# Mutating an antibody Fv against ribosomal protein L30e

The surface that this antibody covers on the archaeal 50S ribosomal protein L30e centres on a loop of glycine, lysine, proline, phenylalanine and serine. Beside it, a strand offers aliphatic side chains, while helices contribute a tyrosine and some positive charge. All the structures and changes in binding described here come from computation, not experiment.

Target sequence: MVDVGRVLKTTLRDGKVVIGLKKVRNAINEGSAKMVVIARNCPQREKLQKAISDKGVSCYEYPGTGVDLGYICGKPFSISTFAVIDAGGTDILKLAKKKII

Starting Fv: VH: QVQLVQSGAEVKKPGSSVKVSCKASGYTFSDYALHWVRQAPGQGLEWIGVIDPEFDMAAYNQKFKGRATITADKSTSTAYMELSSLRSEDTAVYYCAREGESAGDAPFLLGVWGQGTLVTVSS VL: QIQLTQSPSSLSASVGDRVTITCSASSSVEYVYWYQQKPGKAPKAWIYKTSNLLSGVPSRFSGSGSGTDYTLTISSLQPEDFATYYCQQFADGQLTFGGGTKVEIK

Predicted starting complex, target first:
Amino acid sequence: MVDVGRVLKTTLRDGKVVIGLKKVRNAINEGSAKMVVIARNCPQREKLQKAISDKGVSCYEYPGTGVDLGYICGKPFSISTFAVIDAGGTDILKLAKKKII
Amino acid sequence: QVQLVQSGAEVKKPGSSVKVSCKASGYTFSDYALHWVRQAPGQGLEWIGVIDPEFDMAAYNQKFKGRATITADKSTSTAYMELSSLRSEDTAVYYCAREGESAGDAPFLLGVWGQGTLVTVSS
Amino acid sequence: QIQLTQSPSSLSASVGDRVTITCSASSSVEYVYWYQQKPGKAPKAWIYKTSNLLSGVPSRFSGSGSGTDYTLTISSLQPEDFATYYCQQFADGQLTFGGGTKVEIK
């Protein structure tokens, strides 16, 4: 069973990520994004999801708000979206839409 | 040894601004968030905000949003807090504090503190 | 924002006394942190995640609680324990402190 909060927090600690809509879009366009995590209230959510889908990038839709996502990642600021560049040995890629643990 | 060394005391007029610095040493600056907290004379602790230097992202106590600006310079391992439109009730000791503790997972713990900077606002 | 109310705001006690300080949150929090502050000095982190003592904190200190109600206890007060103690929480992007409890010599 995958603890989503622990996986997210550990990925930010041990992996490599970029945070925020602009940086996430750049990572998708560059081909460096392995996966994108999106909070429920992410600005321009539909456009971002289309870009993810068009580039074939994996996506995890976090059920909470950006404030909730920031908190569970151990951050004091809101996180609307972040892209995983390097998973750092975590199981974050298992959160992809086809597998729910 | 982890150290946070703050800039010296300041005396300011109402309506002006102050910028306090906090120079960090003994650890990788970008690995830890850095908070600002103040304490008016004889009063308790009041959180101002935080910066995460890795992501260059700040969050603020809602009370200070619009007046406080927290920044960091990774090249000098120094954080700054600027408070504008000063009033006499802003007279306080201002602390910077590094988040976390050396041995464990303690998010939002203010684990290491600077020596404090007295800011006096008087006419 | 979650408010933390500490009780009592001050107390007088003798060396050897058992001291209990409470921290009540206006809504449920996951845990609290505690800080010790002596006059003219910066606060020191003292207890993290409700019950875990920081390195160098004497074993006569303990923390407990859950939900809205948390305590810091000193089992046998020592002269170096006279200080002000603050609780702290973080929720909804806001970090707040309790008002403090000053422990004084009787």

Antibody residues carry the prefix H: or L: for the heavy or light chain, and target residues have no prefix. Numbering is sequential along each chain rather than by an antibody scheme. Each design is made from the running best, initially the starting Fv, and compared with it.

## Design 1: H:D105V

Valine replaces H:Asp105 in CDR-H3, which forms a salt bridge with Lys9 on a target helix. The mutation is predicted to weaken binding greatly and is dropped.

The variant has no reliable placement on the target, so its contacts cannot be read. Valine has no charge to offer lysine, which makes the lost salt bridge a likely cause.

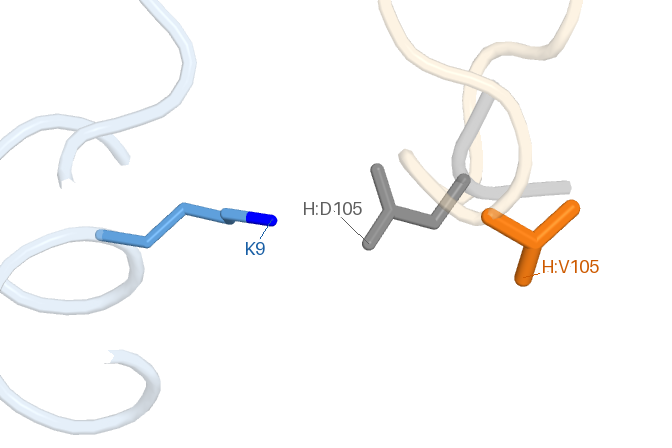
H:D105V is shown near Lys9, with the old side chain gray, the new one orange and the target's residues blue. The close-ups each come from a single predicted structure, whose polar contacts are dashed; a bond that most other predictions lack is treated as absent in the text.

## Design 2: H:F108V

H:Phe108, also in CDR-H3, lies against Tyr71, Gly74, Lys75 and Pro76. With valine in its place, the design ranks far lower, and the starting Fv remains the running best.

No dependable binding geometry emerges. The phenyl ring spans a helix residue and the central loop, and valine is probably too short to do the same.

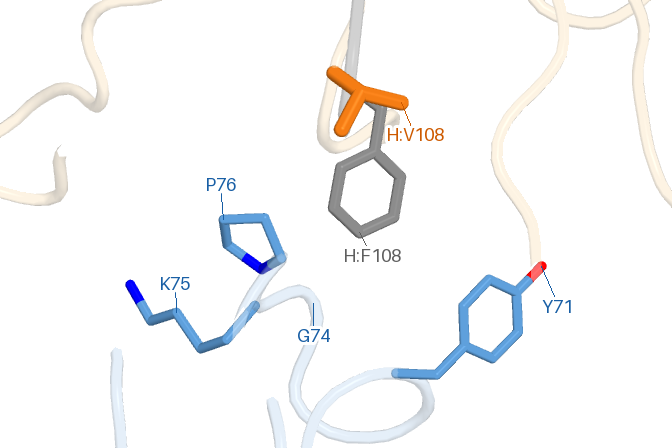
H:F108V is laid onto the earlier design's pose beside Tyr71, Gly74, Lys75 and Pro76.

## Design 3: H:A59K

The methyl group of H:Ala59 in CDR-H2 rests against Phe77. Exchanging alanine for lysine gives a design that underperforms badly in silico, so alanine stays.

The resulting complex is too uncertain to interpret. A long, charged side chain plausibly fits poorly where a small nonpolar one meets an aromatic ring.

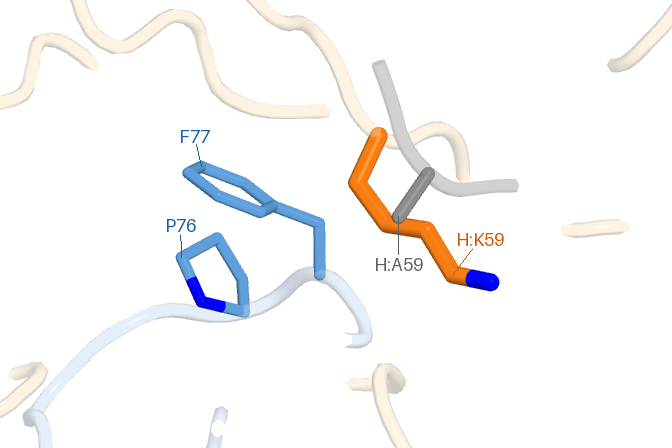
H:A59K is shown with Pro76 and Phe77.

## Design 4: H:D52W

Tryptophan takes the place of H:Asp52, a CDR-H2 residue that forms a salt bridge with Lys75 and touches Phe77. The modelled interface deteriorates sharply, and the mutation is discarded.

Where this variant would sit is unclear. It removes a charge partner and adds considerable bulk, and either could be responsible.

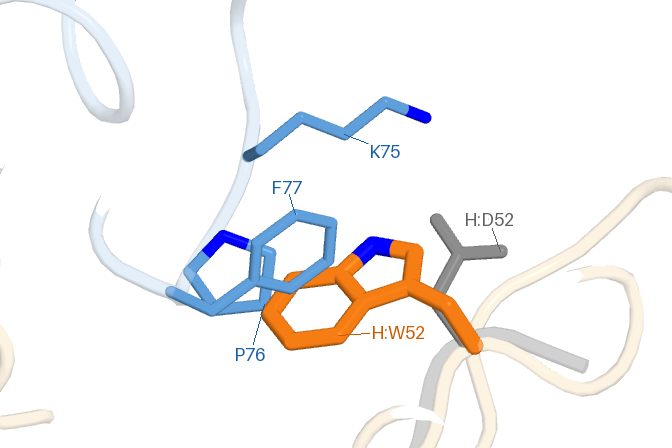
H:D52W is overlaid on the earlier design's pose with Lys75, Pro76 and Phe77.

## Design 5: H:F108I

Isoleucine now replaces H:Phe108, the ring that contacts Tyr71 and the stretch from Gly74 to Pro76. The design ranks far below the running best and is set aside.

As with valine, the Fv finds no convincing position. An extra carbon does not rescue a branched aliphatic residue, suggesting that shape and reach matter beyond hydrophobicity alone.

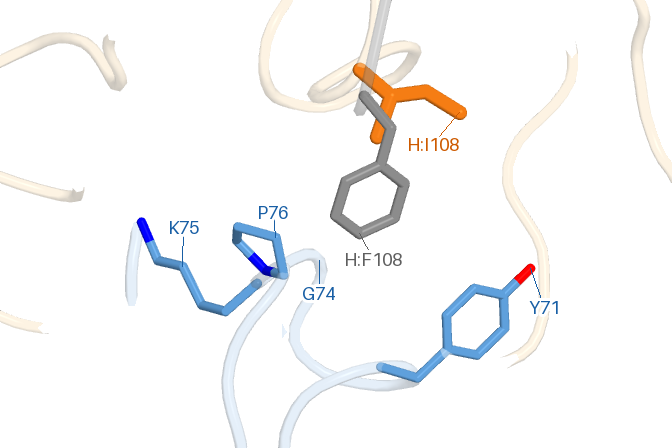
H:F108I is shown with Tyr71, Gly74, Lys75 and Pro76.

## Design 6: L:G93P

L:Gly93 in CDR-L3 only grazes Val67 and Pro76. Proline here is predicted to weaken binding severely and is not kept.

The model offers no trustworthy contacts. Since glycine has so little contact to lose, the cause may lie in the backbone: proline restricts its angles and removes an amide hydrogen, which could reshape the loop.

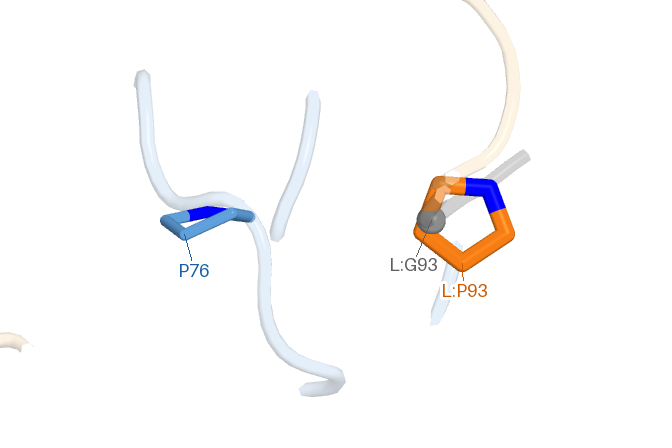
L:G93P is shown beside Pro76.

## Design 7: H:F55E

Glutamate replaces H:Phe55 in CDR-H2, whose ring covers Phe77 and the strand residues Val17 and Ile19. In silico the design underperforms by a wide margin, leaving the running best unchanged.

Its binding mode is unresolved. All three former partners are hydrophobic, so glutamate probably sacrifices packing while bringing a charge that is costly to bury.

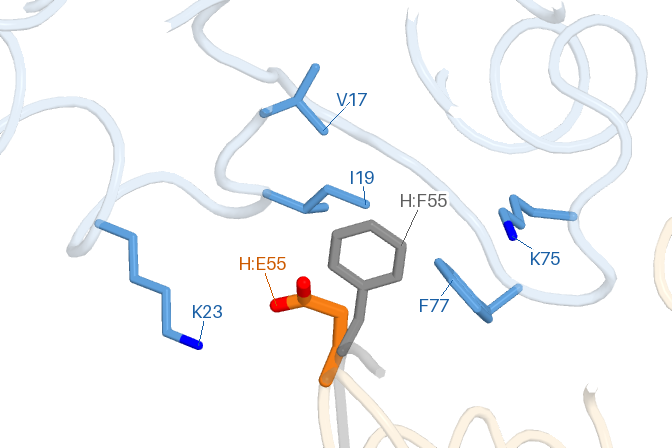
H:F55E is laid onto the earlier design's pose among Val17, Ile19, Lys23, Lys75 and Phe77.

## Design 8: H:M57E

Nearby in CDR-H2, H:Met57 nestles against Ile19 and Phe77. When it becomes glutamate, the modelled interface deteriorates greatly, so methionine is retained.

The Fv cannot be placed with confidence. Glutamate is not very different from methionine in length, which points to its charge as the likely mismatch with this nonpolar patch.

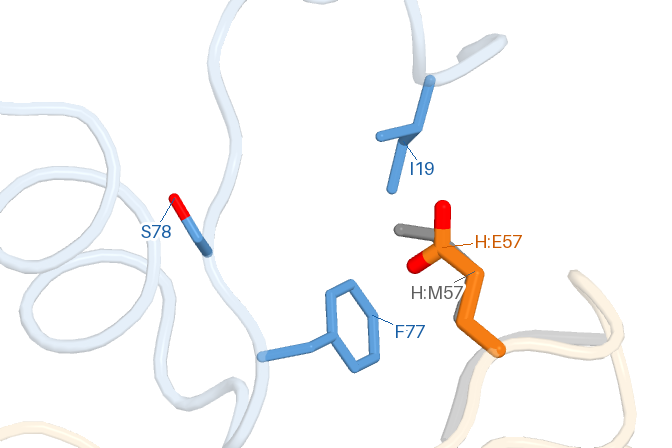
H:M57E is overlaid on the earlier design's pose with Ile19, Phe77 and Ser78.

## Design 9: H:F108M

Methionine is substituted for H:Phe108, the partner of Tyr71, Gly74, Lys75 and Pro76. The design ranks lower, and phenylalanine stays.

H:Met108 keeps only the contact with Pro76. Its longer, flexible chain may explain why the penalty is milder than with valine or isoleucine, but it apparently cannot replace the broad face of the ring.

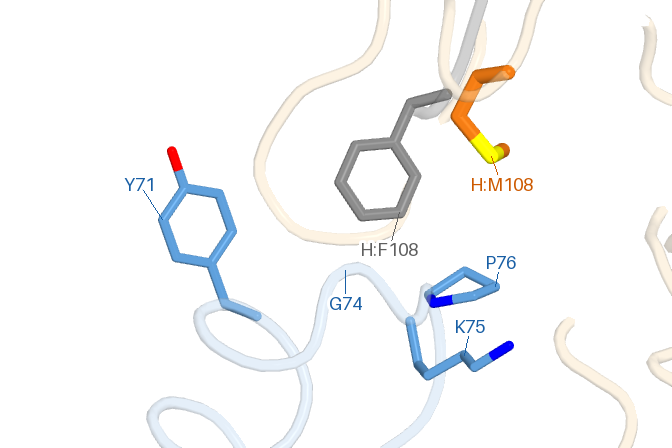
H:F108M is shown with Tyr71, Gly74, Lys75 and Pro76.

## Design 10: H:L34I

H:Leu34 in CDR-H1, which has no persistent contact with the target, becomes its isomer isoleucine. This design strongly outperforms the starting Fv in silico and becomes the running best.

H:Ile34 makes no persistent target contact either, so the contacts do not explain the gain. Altered packing beneath the heavy-chain loops is one possibility.

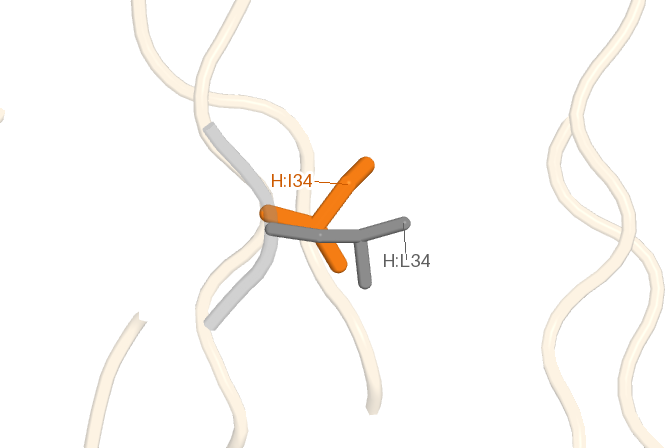
H:L34I is shown with no target residue close enough to draw.

## Design 11: H:S102D

With H:L34I in place, aspartate replaces H:Ser102, a CDR-H3 residue that does not consistently touch the target. The mutation is predicted to weaken binding and is dropped.

H:Asp102 also finds no lasting partner, leaving the cause unclear. The target's lysines evidently do not make every added negative charge useful.

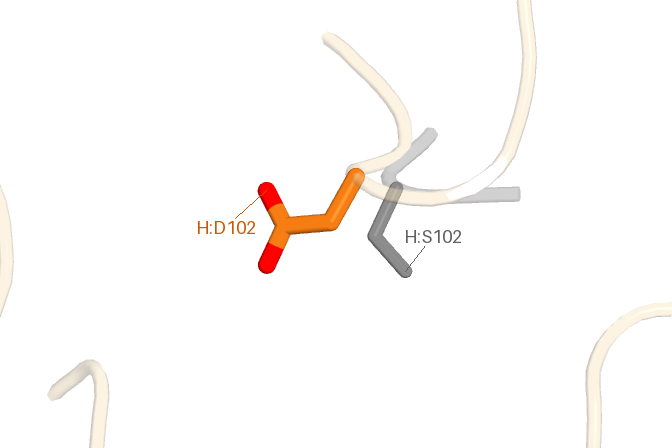
H:S102D is shown without target residues, none being near enough to draw.

## Design 12: H:M57E

Glutamate again replaces H:Met57, the neighbour of Ile19 and Phe77, this time in the Fv carrying H:L34I. The design ranks far lower than the running best and is discarded.

Once more there is no reliable complex. The same result in both backgrounds supports the inference that this patch tolerates a carboxylate poorly.

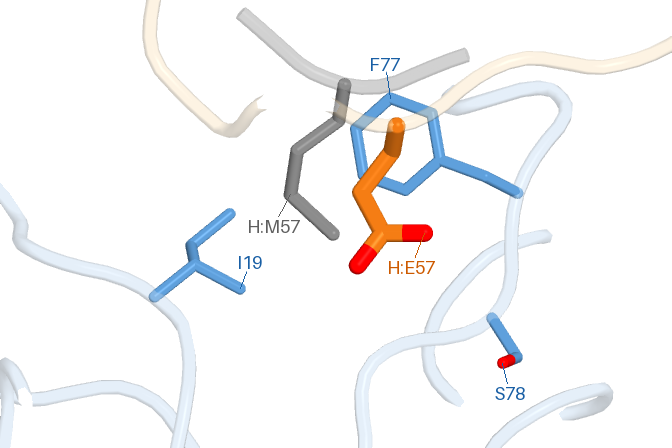
H:M57E is shown with Ile19, Phe77 and Ser78.

## Design 13: L:G93N

Asparagine is introduced at L:Gly93, which lightly brushes Val67 and Pro76. The modelled interface improves, and the running best now carries H:L34I/L:G93N.

L:Asn93 lies against Phe77 and forms a hydrogen bond with Ser78, while H:Phe55 loses its contact with Phe77. The new interactions seem to outweigh that loss. Unlike proline, asparagine also accepts many backbone conformations typical of glycine, so it may add contacts without straining the loop.

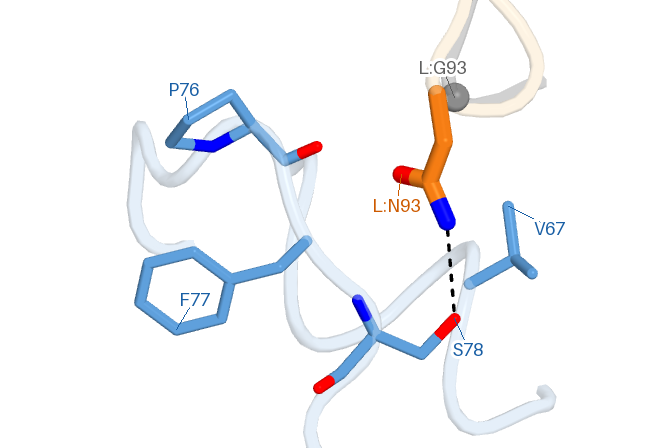
L:G93N is shown with Val67, Pro76, Phe77 and Ser78.

## Design 14: H:E54K

H:Glu54 in CDR-H2 makes only marginal contact with Leu12, and lysine reverses its charge. The mutation is predicted to strengthen binding and joins the running best.

H:Lys54 forms hydrogen bonds to the backbone of the helix residues Leu12 and Arg13, and H:Phe55 gains contact with Leu12. Lysine can donate hydrogen bonds to backbone carbonyls, which a glutamate carboxylate cannot. That probably explains why a positive residue suits a site so near an arginine.

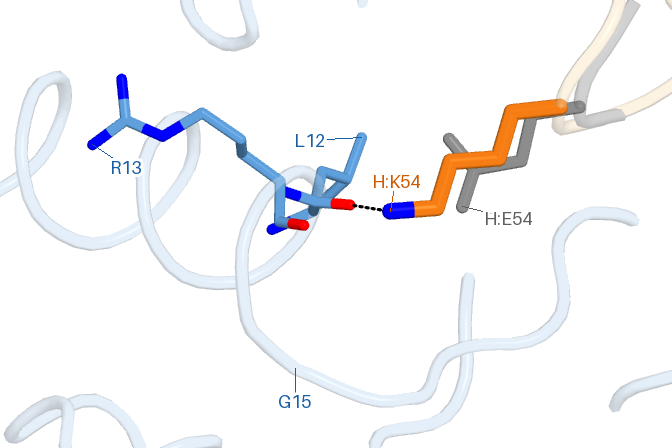
H:E54K is shown with Leu12, Arg13 and Gly15.

## Design 15: L:F90I

Isoleucine replaces L:Phe90 in CDR-L3, which sits against Tyr71 and Pro76. The design underperforms in silico and is not carried forward.

L:Ile90 still touches Pro76 but no longer Tyr71. As at H:Phe108, an aromatic ring appears better able to bridge the helix and the loop.

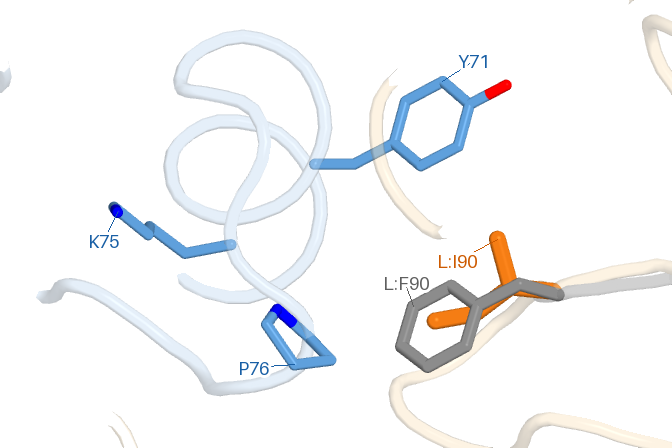
L:F90I is shown with Tyr71, Lys75 and Pro76.

## H:L34I/H:E54K/L:G93N and what L30e asks of a binder

The best design overall carries H:L34I/H:E54K/L:G93N. It ranks far higher than the starting Fv, and its interface is predicted with confidence.

Final Fv: VH: QVQLVQSGAEVKKPGSSVKVSCKASGYTFSDYAIHWVRQAPGQGLEWIGVIDPKFDMAAYNQKFKGRATITADKSTSTAYMELSSLRSEDTAVYYCAREGESAGDAPFLLGVWGQGTLVTVSS VL: QIQLTQSPSSLSASVGDRVTITCSASSSVEYVYWYQQKPGKAPKAWIYKTSNLLSGVPSRFSGSGSGTDYTLTISSLQPEDFATYYCQQFADNQLTFGGGTKVEIK

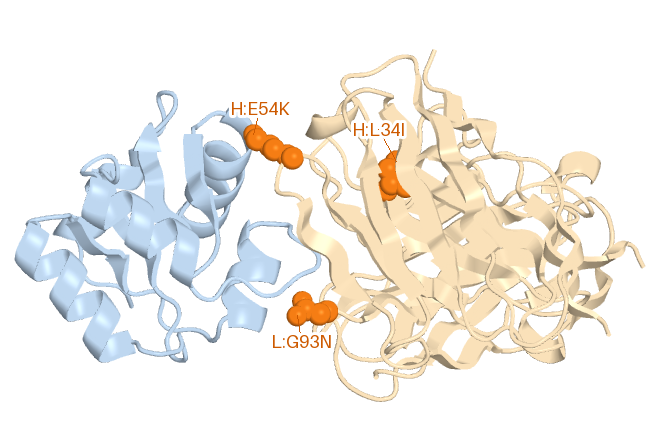
The final complex shows the target in pale blue and the Fv in pale orange, with the side chains of H:L34I/H:E54K/L:G93N as orange spheres.

The predictions favor a nonpolar centre built around Pro76 and Phe77. The aromatic rings of H:Phe108 and L:Phe90 link Pro76 to Tyr71, and the small H:Val50 and H:Ala59 both rest on Pro76 in the final model. Large hydrophobic residues suit the strand, where H:Met57 covers Ile19 along with Phe77, and H:Phe55 covers Val17 and Ile19 while reaching Leu12 and Lys75.

Around that centre, they favor polar groups with specific partners: H:Asp52 for Lys75, H:Asp105 for Lys9, L:Glu30 for Tyr71, L:Asn93 for Ser78, and H:Lys54 for the backbone of Leu12 and Arg13. L:Lys49 lies near the like-charged Lys9, with untested effect. Away from the target, H:Ile34 is preferred to leucine for reasons that remain open.

The predictions argue against trading the bridging rings for aliphatic chains, placing charge against the hydrophobic patch, replacing either salt-bridging aspartate with a nonpolar residue, putting proline at L:93, or adding an unpartnered aspartate at H:102.